Shaping a minibinder against an Acinetobacter PoNe immunity protein

A loop phenylalanine, just past a helix carrying a histidine and small alanines, marks the binding site on our target, a PoNe immunity protein domain-containing protein from Acinetobacter bereziniae. All structures and binding outcomes here are computed, not measured.

Target sequence: MSLHMVIAQYSADFSSEQMKDSFLDLIPRFEAGWCNTENNDNKIYFDGYIQALWMVSLAILLDVAVGDFQRIVNTLEGKNSQDMILDVLISTQLPRQKSEQLLYPQKFEFIKKLIDTQNIEGFKDYMDRKWYPSIKQTYWFDLDKNKNDVFFGYWRFESAAIVKLLKLDDTILKRQRYYPFDLIHQH

Starting binder, 66 residues: MFEDALEILKLLAREAKSEKSFKRAARYIKDVFKFEPNATEESIKEVDRAIDEAFREWERRRRAAQ

Predicted complex (target, then binder):
Amino acid sequence: MSLHMVIAQYSADFSSEQMKDSFLDLIPRFEAGWCNTENNDNKIYFDGYIQALWMVSLAILLDVAVGDFQRIVNTLEGKNSQDMILDVLISTQLPRQKSEQLLYPQKFEFIKKLIDTQNIEGFKDYMDRKWYPSIKQTYWFDLDKNKNDVFFGYWRFESAAIVKLLKLDDTILKRQRYYPFDLIHQH
Amino acid sequence: MFEDALEILKLLAREAKSEKSFKRAARYIKDVFKFEPNATEESIKEVDRAIDEAFREWERRRRAAQ
Repeated sequence: MSLHMVIAQYSADFSSEQMKDSFLDLIPRFEAGWCNTENNDNKIYFDGYIQALWMVSLAILLDVAVGDFQRIVNTLEGKNSQDMILDVLISTQLPRQKSEQLLYPQKFEFIKKLIDTQNIEGFKDYMDRKWYPSIKQTYWFDLDKNKNDVFFGYWRFESAAIVKLLKLDDTILKRQRYYPFDLIHQH
Repeated sequence: MFEDALEILKLLAREAKSEKSFKRAARYIKDVFKFEPNATEESIKEVDRAIDEAFREWERRRRAAQ
């Protein structure tokens, strides 16, 4: 089962328990199939970075056991560049030195601001005004700008994981597009 | 990855709680294939056929459960 198929389950309103079962089955396939191609600056390509963020974030949101979380992190460590968001997420369950660097600062500075300031209203404002337009530049969204949009598949799992870890009041995000509110509030 | 899509489509046919939920997930699956660098008209049509078959099975199961 691929990561995309677990995300399809979420899109179909499957229970978190069904998603967790599929996610646990995914872990061995992730270990066997993880291939991280770096660019000339030893950066993970953007699509690989998103996959890494989602694997770590979903593990937190679905409350996987620390042993399974360790397997995911071990798979990433061999080629992982320093990234503040990954470091913060991982550090809640495993010893981890935190970097101040972001691998993709133009796309993720608003998450750093959320972590640093815990300002949910500012985060919502950024999502409404900046993030949605910016996802039109991703590979999946930008291939066909003149057709019906592709609003699904850009879930902010990492943002929800941060909100959960920091125990922030995210009531104003309940109807936020691509914010997986129910993964935090039904577990 | 077409086999993975068939696997999840079988799961959707059995488990999806509504037509809306099915179609949301099916659209996500189609978008994954449509926007792959190696996508062809034929590969997209194969996914579309698989989605249509899974949806008809979902409808059949839904009627049988009523």

The binder's first helix lies against target M5, Q9 and F14, while its second follows target H4, A8, S11 and A12. Every swap is in the binder, and each mutant is built on and compared with the working design, the best so far.

1. Consider L11Y with K34M. Predicted verdict: an improved binder. In helix 1, tyrosine keeps leucine's packing against target Q9 and F14, reaches M5 and adds a hydrogen bond to Q9. In helix 2, methionine gives up a salt bridge to target D144, escapes the like charge of K147 and meets Y139. The pose shifts, and either swap could be responsible. Both are carried forward.

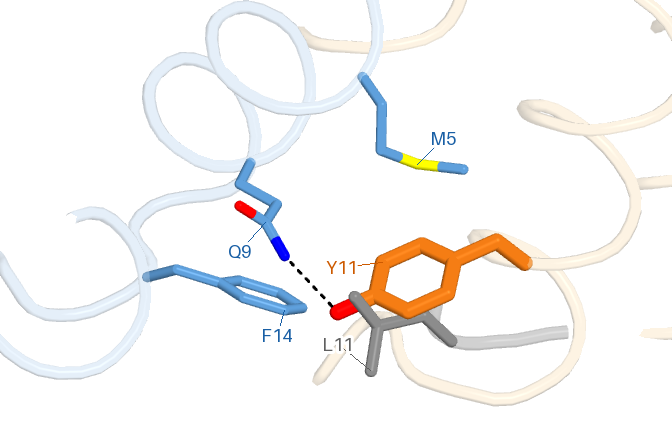
L11Y beside target M5, Q9 and F14, with the old side chain gray, the new one orange and target residues blue. Each close-up shows one of several predicted models, with close polar atoms joined by dashes; a bond that most other predictions lack is treated as absent in the text.

2. Bottom line on I8S with S21D: poorer predicted binding. In helix 1, I8 covers target H4 and M5; serine instead meets Q9 and F14 in a different pose. In helix 2, aspartate loses S21's hydrogen bonds to target D13 and the A12 backbone. Lost hydrophobic cover and repulsion from D13 are both plausible causes. Neither swap stays.

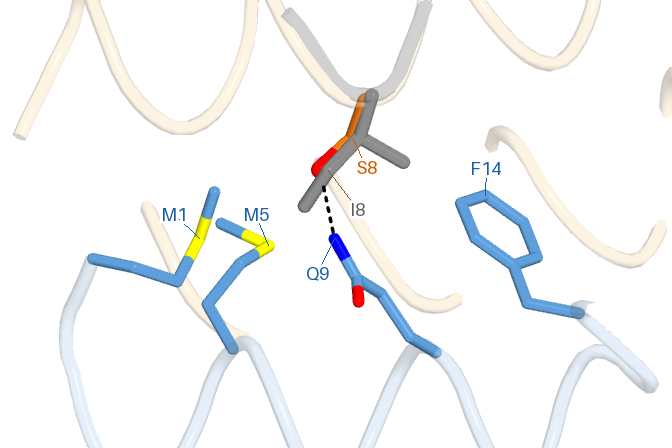
I8S with target M1, M5, Q9 and F14, the old binder laid onto the new pose.

3. Here is the call for E7L with R24E: modelled binding is down. E7 in helix 1 only grazes target M5, and leucine finds no lasting partner. R24 in helix 2 hydrogen-bonds to the target's S11 backbone and forms a salt bridge with D13. Glutamate does neither, and its negative charge may repel D13. The pair is dropped.

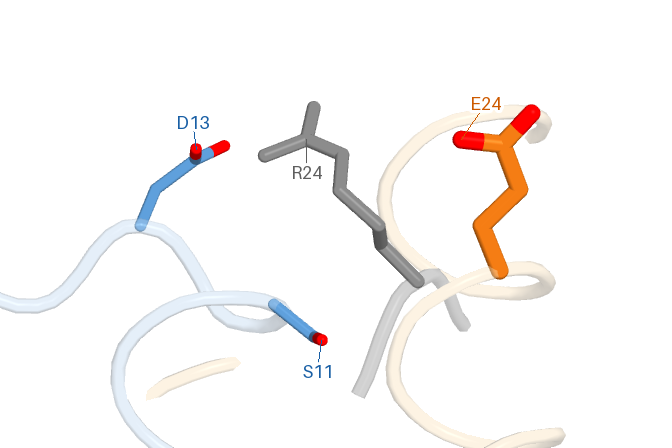
R24E with target S11 and D13.

4. Flagging R24S with E36P: probably indistinguishable from the working design in predicted binding. Serine keeps the bond to the target's S11 backbone but loses the D13 salt bridge. Proline, replacing a loop glutamate with no stable partner, touches target L143. The bridge may be dispensable, or new packing may offset its loss. Neither swap is kept.

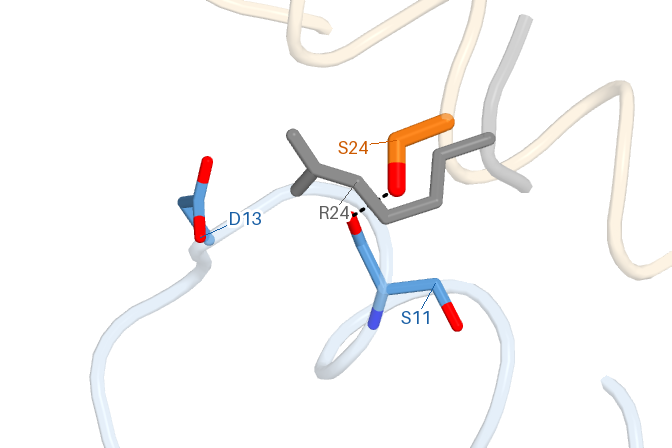
R24S with target S11 and D13.

5. The mutant carrying I8Y and R27L, modelled with the target, is seemingly a much weaker binder. No reliable pose emerges. R27 in helix 2 has no regular target contact to lose, so one inference is that tyrosine is too bulky for isoleucine's place against target H4 and M5. The swaps are not separated, and both are discarded.

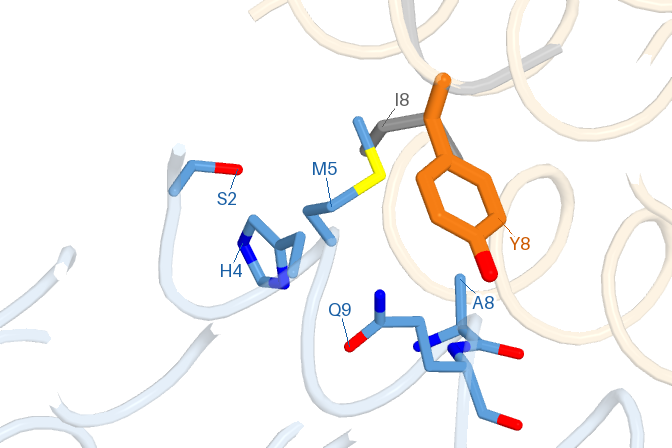
I8Y laid onto the earlier pose, near target H4, M5, A8 and Q9.

6. Consider Y28I alone. Predicted verdict: an impaired binder. Y28, in helix 2, hydrogen-bonds to target H4 and nestles among H4, I7, A8 and Y154. Isoleucine retains only Y154, and the pose shifts. A short, branched side chain apparently cannot replace the ring's reach and its hydroxyl. Tyrosine stays.

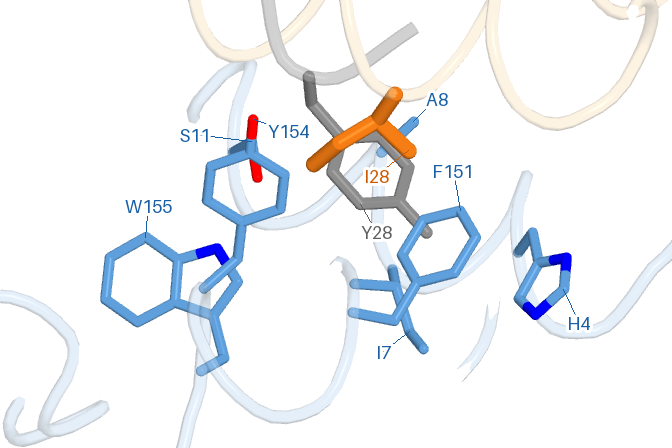
Y28I among target H4, I7, A8, F151 and Y154.

7. Bottom line on R24T with A25Q: far poorer predicted binding. The binder cannot be placed with confidence. In the working design, A25 of helix 2 sits against target A8, S11 and A12, so glutamine probably has no room. Removing R24's links to target S11 and D13 may add to the cost. Both swaps are rejected.

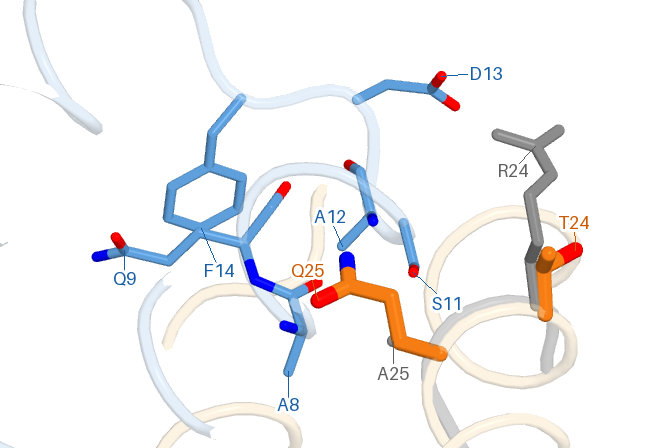
A25Q and R24T laid onto the earlier pose, near target A8, S11, A12 and D13.

8. Here is the call for Y11F with P37I: computed binding is flat. Phenylalanine loses the hydrogen bond to target Q9 but still lies against M5, Q9 and F14, suggesting that the ring matters more than the hydroxyl. In the binder's loop, isoleucine gives up proline's contact with target N148. The working design is unchanged.

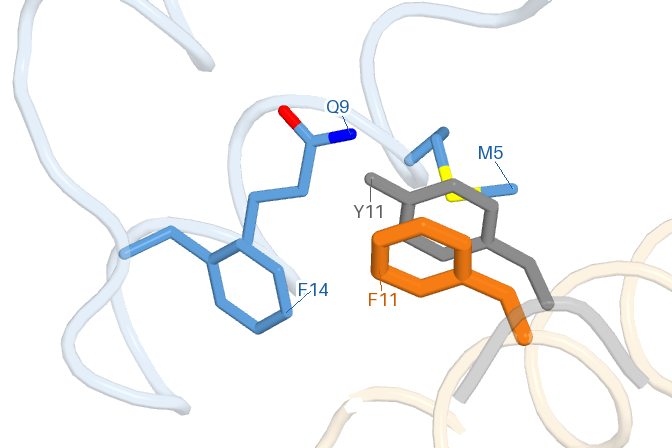
Y11F with target M5, Q9 and F14.

9. Flagging M34I: probably no different from the working design in modelled binding. The side chain trades target Y139 for W140. One hydrophobic contact with an aromatic ring seems about as useful as the other, and methionine remains.

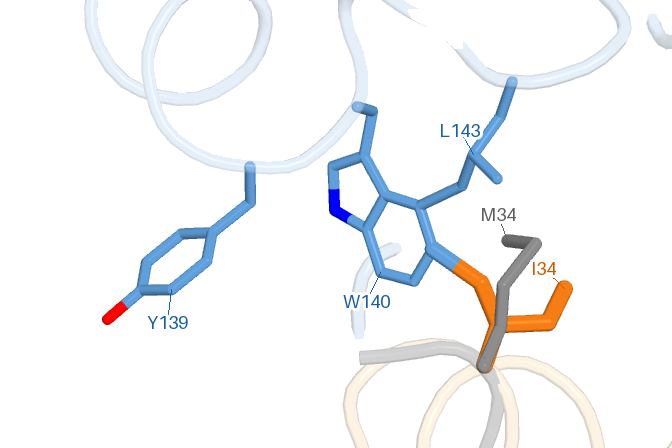
M34I with target Y139, W140 and L143.

10. The A25G mutant, modelled in the complex, is seemingly a stronger binder. Alanine presses on target A8, S11 and A12, whereas glycine only brushes them. Binder L12 gains contact with target F14, but binder S21 and R24 lose hydrogen bonds. The contacts do not readily explain the gain; perhaps removing the methyl eases a tight fit between helices. A25G is carried forward.

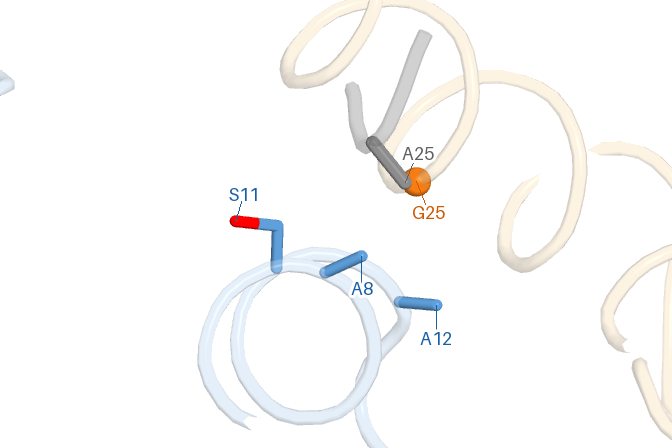
A25G facing target A8, S11 and A12.

11. Consider Y28I with F35Y. Predicted verdict: an impaired binder. Isoleucine loses target H4, I7 and F151, settling against A8, S11 and A12. At the end of helix 2, position 35 moves from target F151 to F152. The pose shifts, and binder Y11 loses its bond to target Q9. Since Y28I alone hurt earlier, it probably contributes here. Neither swap stays.

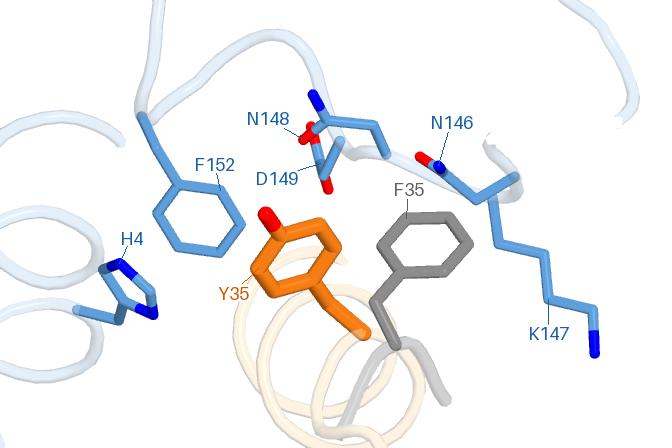
F35Y near target H4, N148, D149 and F152, the old binder laid onto the new pose.

12. Bottom line on S18K with V32A: improved predicted binding. Neither residue at loop position 18 holds a target contact. In helix 2, valine rests on target H4 and F151, while alanine just skims H4. The pose shifts, and binder S21 regains its packing against target A12 and its bond to D13. A smaller residue may let the helix seat better, though lysine's charge could also help. Both join the working design.

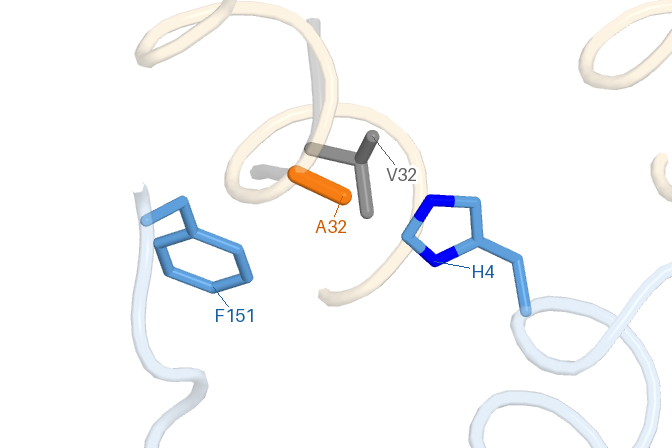
V32A with target H4 and F151.

13. Here is the call for Y28N: predicted binding is sharply down. Tyrosine spans target H4, I7, A8 and Y154; with asparagine, no trustworthy pose remains. Asparagine can form hydrogen bonds, but presumably lacks the length and nonpolar surface this spot needs. Y28 is retained.

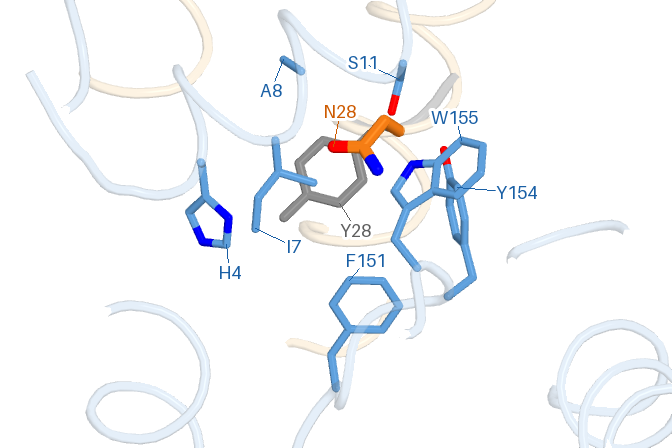
Y28N laid onto the earlier pose, among target H4, I7, A8, F151 and Y154.

14. Flagging Y11W with F35M: probably looser than the working design, as modelled. Tryptophan keeps target M5, Q9 and F14 and reaches Q18, but the Q9 hydrogen bond goes, as does binder L12's contact with target F14. Position 35 exchanges target T138 for Y139 and F151. Because the Y11F mutant tolerates losing that bond, tryptophan's bulk or the methionine is a likelier cause. Both are dropped.

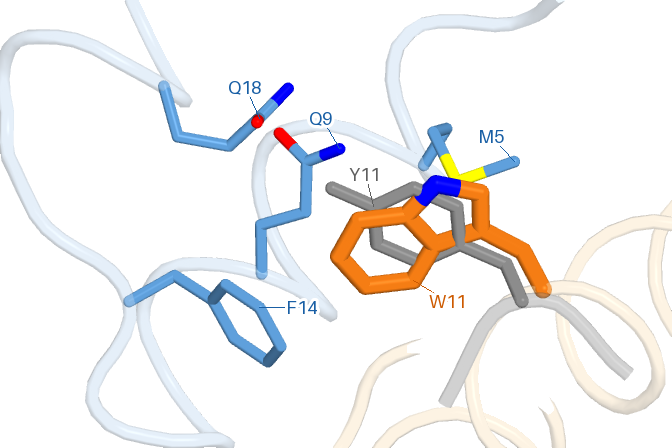
Y11W with target M5, Q9, F14 and Q18.

15. The mutant carrying A16V and F35G, modelled with the target, is seemingly a stronger binder. In the loop after helix 1, valine packs against target F14, which alanine scarcely reaches. Glycine gives up target T138 and lightly touches D149, V150 and F151, while binder D4 gains a hydrogen bond to target S2. Added packing, reduced crowding or both may explain the result. Both swaps are kept.

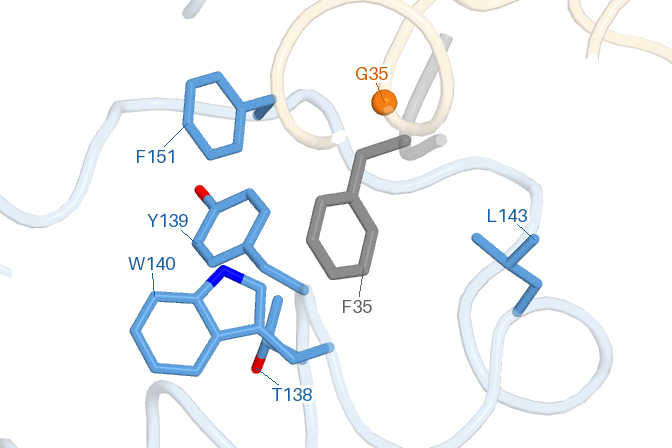
F35G with target T138, Y139, W140, L143 and F151.

This last mutant is the best overall, combining L11Y, A16V, S18K, A25G, V32A, K34M and F35G. It is predicted to bind far better than the start, with a confidently modelled interface.

Final binder: MFEDALEILKYLAREVKKEKSFKRGARYIKDAFMGEPNATEESIKEVDRAIDEAFREWERRRRAAQ

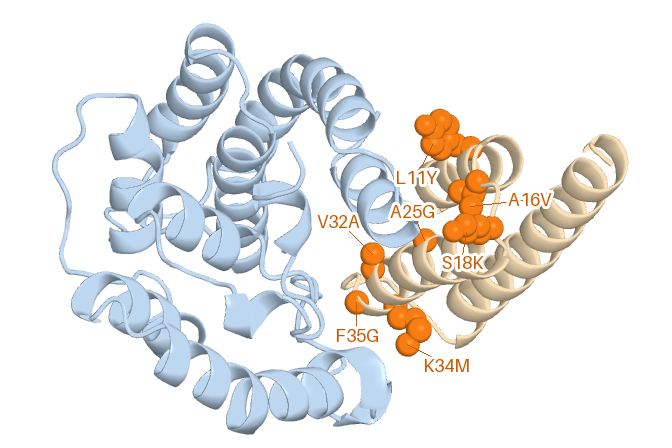
The final complex, target pale blue and binder pale orange, with side chains that differ from the start as orange spheres.

What does this target want? Most clearly, the predictions favor tyrosine at binder position 28, bonding to target H4 and packing against I7, A8, F151 and Y154. They favor isoleucine at 8 against target H4 and M5, and tyrosine or phenylalanine at 11 across target M5, Q9 and F14. Valine at 16 adds cover for target F14, and methionine or isoleucine serves at 34. Near target S11 and D13, serine suits position 21 and arginine suits 24, where serine also appears tolerable.

The predictions also favor small residues along helix 2: glycine at 25 and, less certainly because they come from paired swaps, alanine at 32 and glycine at 35. Paired swaps likewise argue against acidic residues at 21 and 24, serine or tyrosine at 8, tryptophan at 11 and glutamine at 25. The firmest warning is against trading the tyrosine at 28 for a shorter, nonaromatic side chain.